Mutating an antibody against a helix-hairpin-helix protein

The target is a helix-hairpin-helix domain-containing protein from Gammaproteobacteria: MKNLLKSLTLAISVLMASFSWASANEVNINTADAVTIAEVLTGVGEAKAKAIIAYRDEHGDFTSIEQLLEVKGIGEGTLNKNEGKIVVK

The starting antibody Fv, numbered sequentially along each chain: VH: EVQLLESGGGLVQPGGSLRLSCAASGFTVEDAEMNWVRQAPGKGLEWVSSIDWDDGSTYYADSVKGRFTISRDNSKNTLYLQMNSLRAEDTAVYYCAGLDDDENEHVWGQGTTVTVSS VL: DIQMTQSPSSLSASVGDRVTITCRSSQRTGIFLNWYQQKPGKAPKLLIFVASYLQSGVPSRFRGSGSETDFTLTISGLQPEDSATYYCQQGRVGSRTFGGGTKVEIK

Predicted structure:
Amino acid sequence: MKNLLKSLTLAISVLMASFSWASANEVNINTADAVTIAEVLTGVGEAKAKAIIAYRDEHGDFTSIEQLLEVKGIGEGTLNKNEGKIVVK
Amino acid sequence: EVQLLESGGGLVQPGGSLRLSCAASGFTVEDAEMNWVRQAPGKGLEWVSSIDWDDGSTYYADSVKGRFTISRDNSKNTLYLQMNSLRAEDTAVYYCAGLDDDENEHVWGQGTTVTVSS
Amino acid sequence: DIQMTQSPSSLSASVGDRVTITCRSSQRTGIFLNWYQQKPGKAPKLLIFVASYLQSGVPSRFRGSGSETDFTLTISGLQPEDSATYYCQQGRVGSRTFGGGTKVEIK
Repeated sequence: MKNLLKSLTLAISVLMASFSWASANEVNINTADAVTIAEVLTGVGEAKAKAIIAYRDEHGDFTSIEQLLEVKGIGEGTLNKNEGKIVVK
Repeated sequence: EVQLLESGGGLVQPGGSLRLSCAASGFTVEDAEMNWVRQAPGKGLEWVSSIDWDDGSTYYADSVKGRFTISRDNSKNTLYLQMNSLRAEDTAVYYCAGLDDDENEHVWGQGTTVTVSS
Repeated sequence: DIQMTQSPSSLSASVGDRVTITCRSSQRTGIFLNWYQQKPGKAPKLLIFVASYLQSGVPSRFRGSGSETDFTLTISGLQPEDSATYYCQQGRVGSRTFGGGTKVEIK
């Protein structure tokens, strides 16, 4: 039972991660967590992903992609590299 | 405090070569998208070449492909443009321009003049 | 290279006028379009990037709009110091092509 449950948990985690990567050509910047943001967005590591979360926690949901320029470390080039990956809902 | 200073311009004959330099201060060339932009006398701005900050990929305008090479020396914080097989139509002021993505900062130099003439 | 068609090539207007300059890209550029101002003998100055984002220190009378292939720079309440040549530049990864420029003169 323990080994079967561990195997099922691992298989679910791997499937969830694979599904996440296969289906996550996009990330909703208003709902995604820092781990997902950092995995999907090029040039956005853990620190920058946390800065995005902190910004939206302080200022509310993003209303446009270019508003991400207000986040420290997020520049025009980062937005350009991630064109088509960022959803603002 | 942030400055780009171009040098290496001058008078050269057709078919000759020049290397332009762009020394950066107040930001790091390696972390910036760097560009060369030129302007012929009385004409508009023409993009020449870029080097990307992320992976160092290089891009060239069709008019200069195969003749010009953009490069950087990160230890000297300096951008270069090697110009070979120069033609009269390459006569221009050459500007160095940078975009520091982390600081979202756009910087232009004052230009260096290249004259290609017999 | 992506071609950028800018119009008009020149215009003459009075102080206080609203001026509109258009830029069309031969290929989609998304929101990645810049607007520059250049005065004679000077390096270009960035006004607007990412189609509509105003550069720090640029007066709010400058406004950028548009996306994909069609872009507009608007100057509301033209001032004498706005006499210059204006350039659009597509900013998509790869080439950074400029438009042909629009010379703005004060009557």

All structures and outcomes here are computed predictions, judged at the binding interface, not measurements.

1. Problem: How does VL R28K + V93H compare with the starting design, the first parent? Solution: It ranks about the same, so the parent stays. VL position 28 has no stable contact either way. VL H93 gives up valine's packing on target N80, and VL R96 loses its salt bridge to target E76, at no evident net cost.

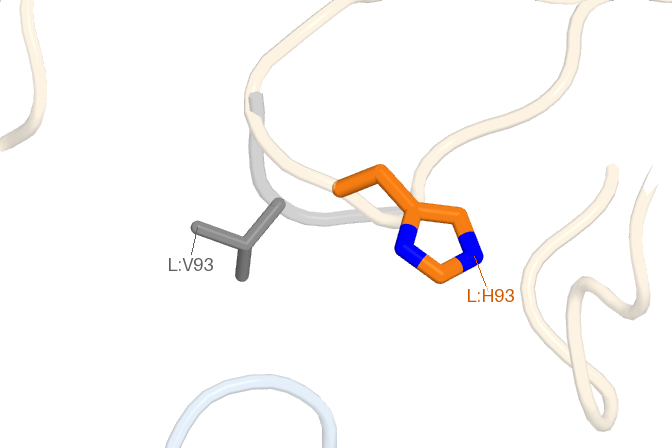
VL V93H, with the old binder overlaid on the new pose, old side chain gray and new orange; target residues, blue in close-ups, are too distant to appear. In every panel, a dashed line is a polar contact in that particular model; the description keeps to bonds found in a majority of the models.

2. Problem: What does VL T29V + F32V + R92M do? Solution: It ranks worse and is dropped. VL V29, like threonine, only grazes target E83, and the smaller VL V32 no longer reaches target L79. VL M92 touches target E83 but cannot keep arginine's salt bridge, a possible source of the decline.

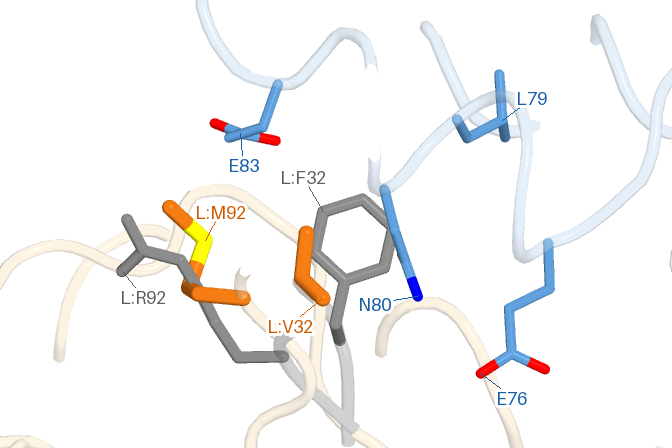
VL F32V + R92M with target E76, L79, N80 and E83.

3. Problem: What if VL F32V comes with VH E103R? Solution: The pair ranks better and becomes the parent. VL V32 sits against target E76 and N80, releasing L79 and E83, while VL I31 gains target I65. VH position 103 makes no stable contact, though arginine may suit the acidic surface. Neither mutation can be credited alone.

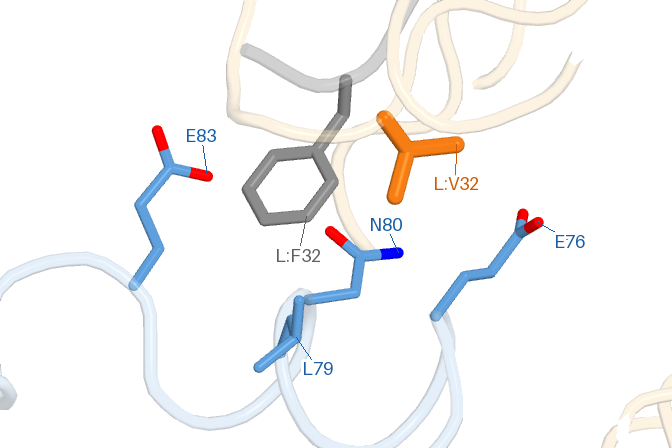
VL F32V with target E76, L79, N80 and E83.

4. Problem: How does VL G30H + F49M + V50R + G91L fare? Solution: It is far inferior by the score, with no reliable bound structure. In the parent, VL F49 and V50 cover target L69, and the VL G91 backbone hydrogen-bonds to target N80. Added bulk may crowd this region, but the cause is unresolved.

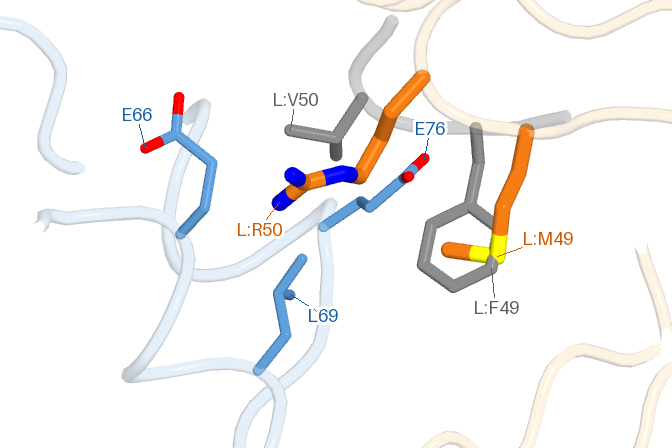
VL V50R + F49M with target E66, L69 and E76.

5. Problem: What follows from VH D101R + VL R92Y? Solution: The pair is predicted to impair binding greatly. VH D101, in CDR-H3, hydrogen-bonds to the backbone of target G77 and T78 at the start of a helix, a natural site for a carboxylate. Arginine keeps bonds to target T78 through its own backbone but brings positive charge near target K48. That probably outweighs the new packing of VL Y92 on target E83.

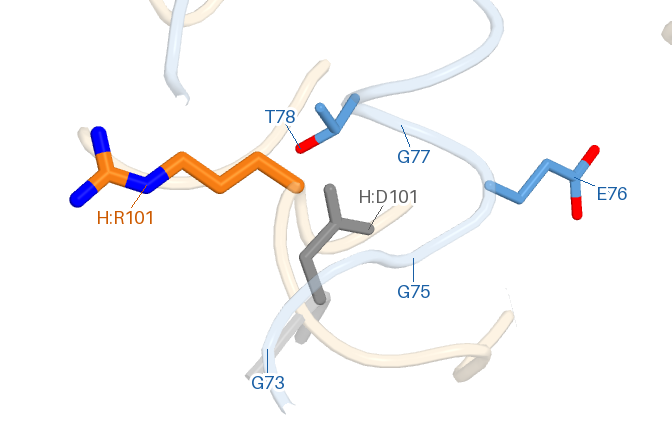
VH D101R with target G73, G75, E76, G77 and T78.

6. Problem: Where does VH D52N + VL T29Y + I31F + N34A rank? Solution: Far worse, and no complex is confidently predicted. The mutations remove the charge pairing VH D52 with target K81 and the side chain bonding VL N34 to target E76. They also enlarge VL I31, which rests on target I65, E66 and L79. Any of these could contribute.

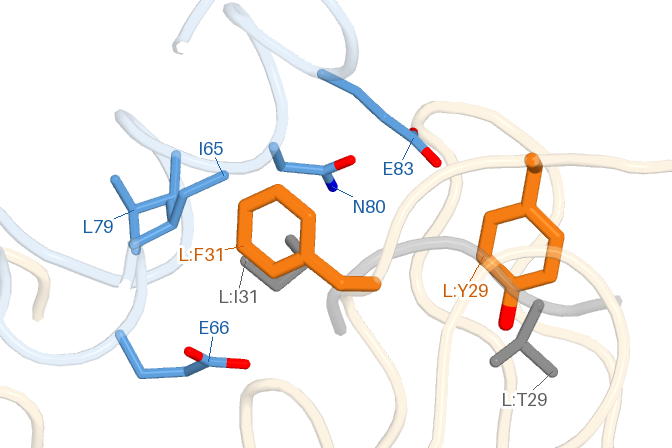
VL I31F + T29Y with target I65, E66, L79, N80 and E83.

7. Problem: What is the effect of VH D54T + D102E + N104H + VL G91K? Solution: The set is predicted to improve binding and is carried forward. VL K91 adds a salt bridge to target E76 while keeping its backbone bond to N80. The longer VH E102 retains the bridge to target K48 and reaches G73, and VH H104 bonds to the target I74 backbone. VH T54 stays on target T42 but surrenders a bridge to K81, which gains a hydrogen bond from VH Y59.

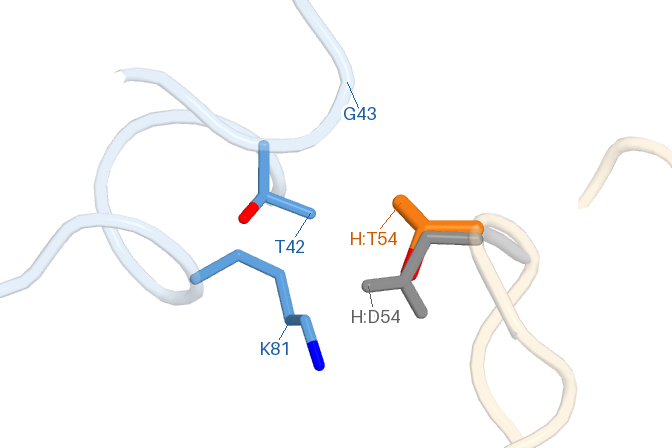
VH D54T with target T42, G43 and K81.

8. Problem: How does VH E102D + H104N + VL Y53R + V93I compare? Solution: It ranks level with the parent, which is retained. The VH reversions lose packing on target K48 and G73 and the bond to I74. Meanwhile VL R53 forms a salt bridge with target E70, and VL I93 engages target K81 and E83. These changes may cancel, or each may matter little.

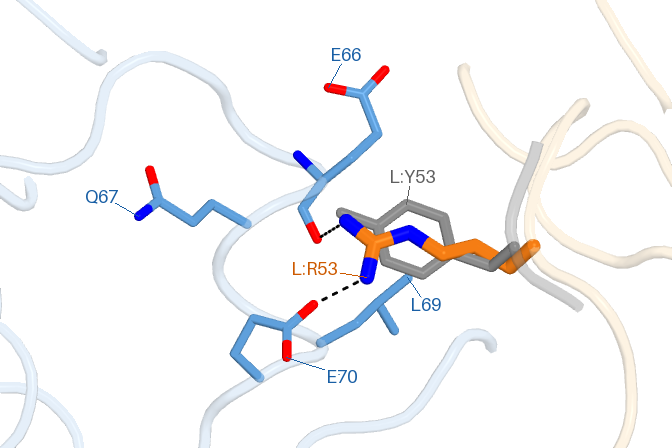
VL Y53R with target E66, Q67, L69 and E70.

9. Problem: What happens with VH L99P + VL Y53F? Solution: The design ranks far worse. VH P99 loses leucine's packing on target E76, and VH D100 now lies near that like charge, suggesting that proline distorts CDR-H3. VL F53 still lies against target E66 and L69 but lacks the hydroxyl that bonded to the E66 backbone.

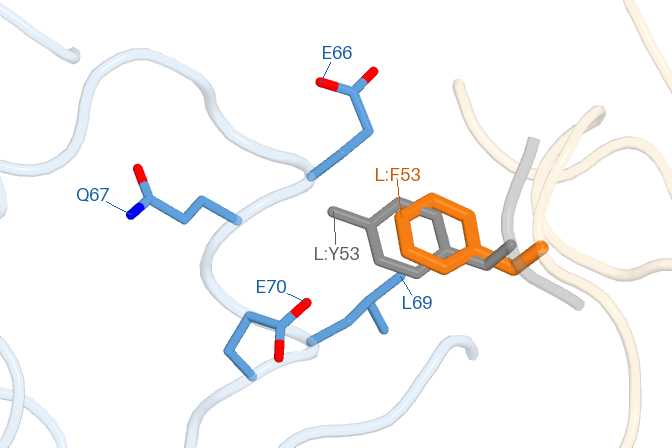
VL Y53F with target E66, Q67, L69 and E70.

10. Problem: How does VH D101T + VL F49I + Y53W perform? Solution: By the score it is greatly inferior. VH T101 keeps none of aspartate's hydrogen bonds along target G75 to T78, probably a major loss. VL I49 also loses target L69, and VL W53 trades target E66 for E70.

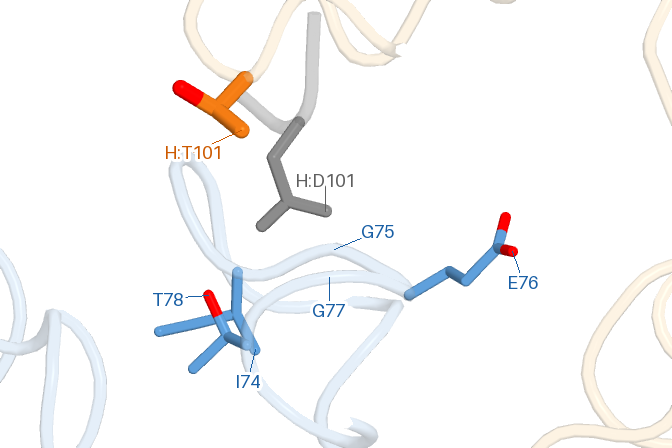
VH D101T with target I74, G75, E76, G77 and T78.

11. Problem: What does VH D52N + VL I31T do? Solution: It ranks far worse, yielding no trustworthy complex. Asparagine cannot form the VH D52 salt bridge to target K81, and threonine offers less nonpolar surface than VL I31 to target I65 and E66. As in step 6, both positions change together, so their effects cannot be separated.

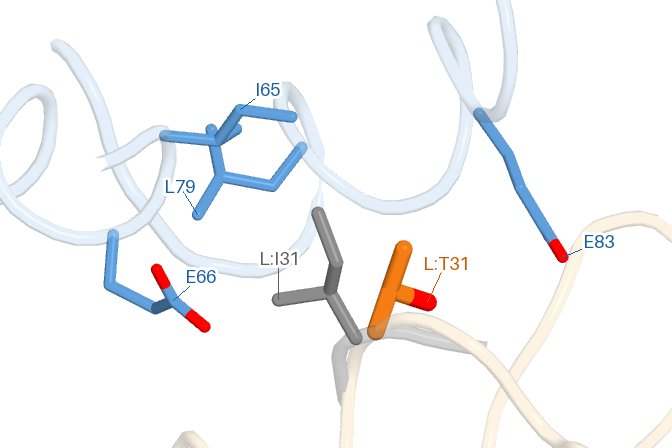
VL I31T, overlaid on the parent's pose, with target I65, E66, L79 and E83.

12. Problem: What results from VL G30M + N34R + F49Q? Solution: Predicted binding is greatly impaired, despite new contacts. VL M30 meets target E83, VL R34 forms a salt bridge with target E76, and VL Q49 hydrogen-bonds to it. However, VL position 49 leaves target L69, and VH W53 leaves target G77 and K81. The new polar contacts may displace more useful packing.

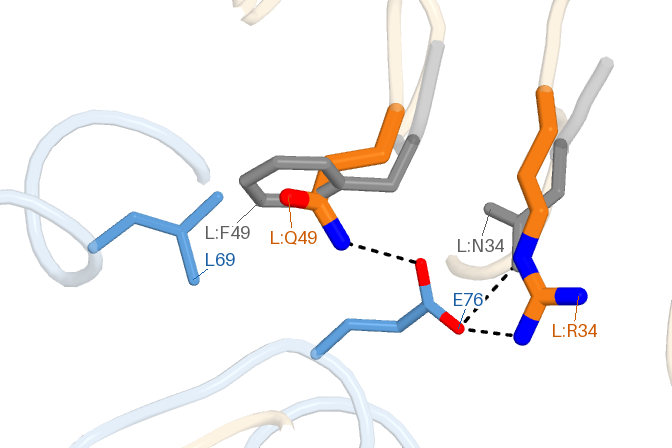
VL F49Q + N34R with target L69 and E76.

13. Problem: How does VH D101Y + VL N34D rank? Solution: Far worse, with no dependable binding position. Tyrosine replaces the compact carboxylate that fitted against target G75 to T78, and VL D34 puts negative charge where asparagine bonded to target E76. Both are plausible liabilities.

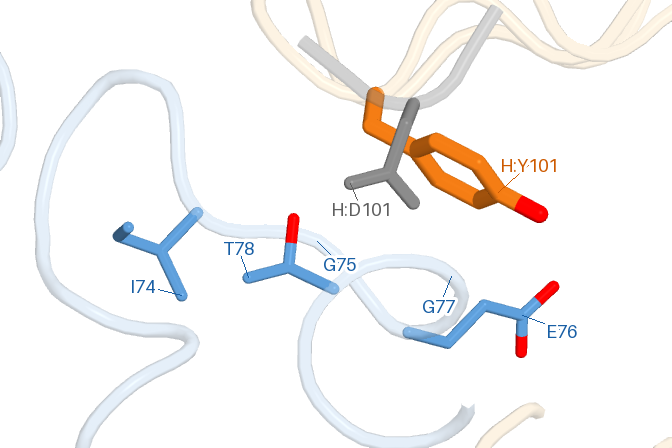
VH D101Y with target I74, G75, E76, G77 and T78.

14. Problem: What if VL N34D comes with VL F49D? Solution: This pair is far inferior by the score. Both aspartates sit near target E76, so repulsion is a likely cause. The VL N34 hydrogen bond disappears, as does the VL F49 ring's contact with target L69.

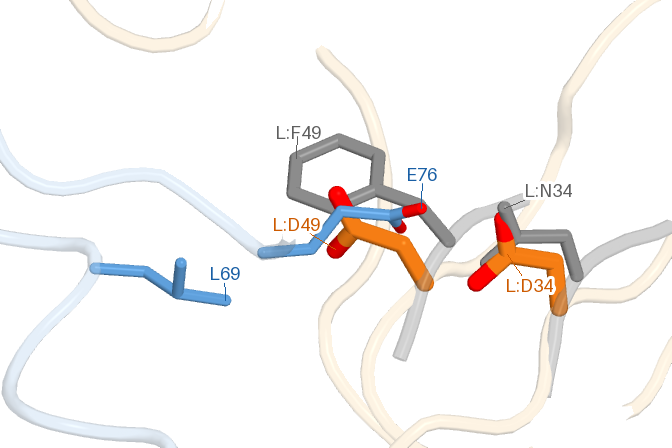
VL F49D + N34D with target L69 and E76.

15. Problem: Where does VL G30A + I31R + Y53F rank? Solution: It roughly ties with the parent and is not adopted. VL A30 has no stable contact, while VL R31 keeps packing on target I65 and adds a salt bridge to E66. VL F53 again loses the bond to the target E66 backbone. Its tolerance here points toward VH L99P as the trouble in step 9, although VL R31 could be compensating.

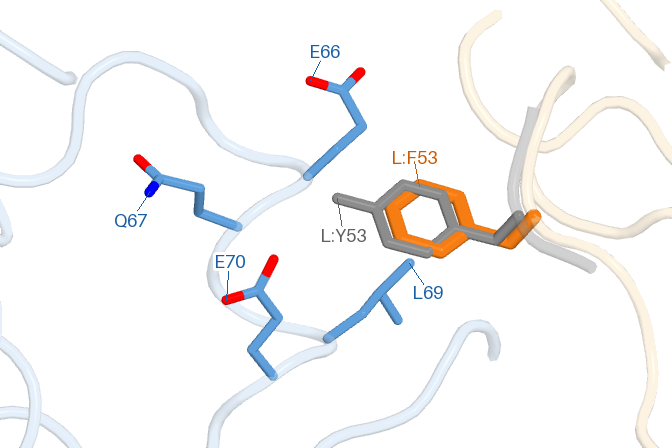
VL Y53F with target E66, Q67, L69 and E70.

16. Problem: What is the effect of VH T54L + VL T29N + V93L? Solution: It is superior by the score and replaces the parent. VH L54 moves from target T42 to G43 and K81. VL L93 packs against target K81 and E83, which valine only brushed, and bonds to E83 through its backbone. VL N29 makes no stable contact. The leucines may help by enclosing the lysine's hydrocarbon stem, though neither is tested alone, and the VH H104 bond to target I74 is lost.

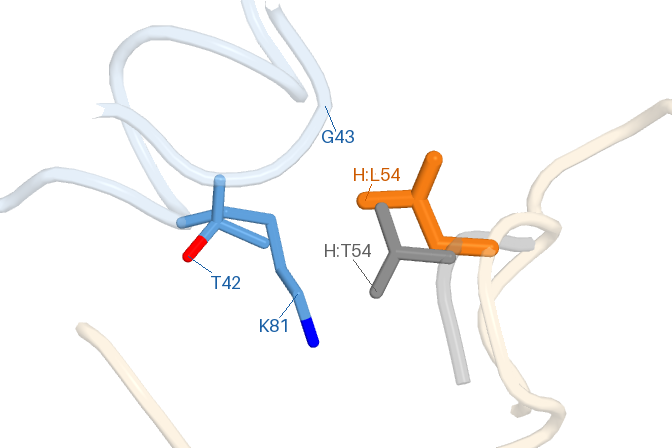
VH T54L with target T42, G43 and K81.

The best design combines steps 3, 7 and 16 and ranks far better than the start, with a confidently predicted interface: VH: EVQLLESGGGLVQPGGSLRLSCAASGFTVEDAEMNWVRQAPGKGLEWVSSIDWLDGSTYYADSVKGRFTISRDNSKNTLYLQMNSLRAEDTAVYYCAGLDDERHEHVWGQGTTVTVSS VL: DIQMTQSPSSLSASVGDRVTITCRSSQRNGIVLNWYQQKPGKAPKLLIFVASYLQSGVPSRFRGSGSETDFTLTISGLQPEDSATYYCQQKRLGSRTFGGGTKVEIK

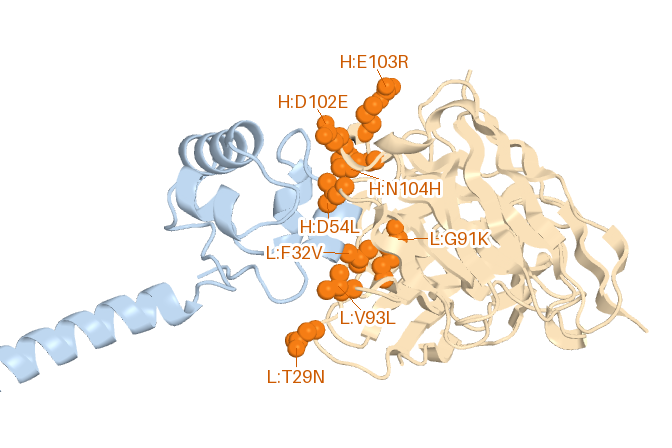
The final complex, target pale blue and binder pale orange, with side chains that differ from the start as orange spheres.

Because mutations come in groups, the preferences at single positions are inferences. The predictions favor aspartate at VH 101 against the backbone of target G75 to T78, and an acid at VH 102 beside target K48. Around target K81 they favor VH D52 for charge pairing, VH Y59 for hydrogen bonding, and VH W53, VH L54 and VL L93 for packing.

Target E76 is best served by VL K91, hydrogen bonds from VL N34 and VH H106, and packing from VH L99. Target L69 suits nonpolar cover from VL F49, V50 and Y53, while VL R92 pairs with target E83.

The predictions argue against acids near target E76, proline at VH 99, and replacing VH D101, VH D52, VL N34 or VL F49. Extra salt bridges do not guarantee a better rank, particularly when existing packing is lost.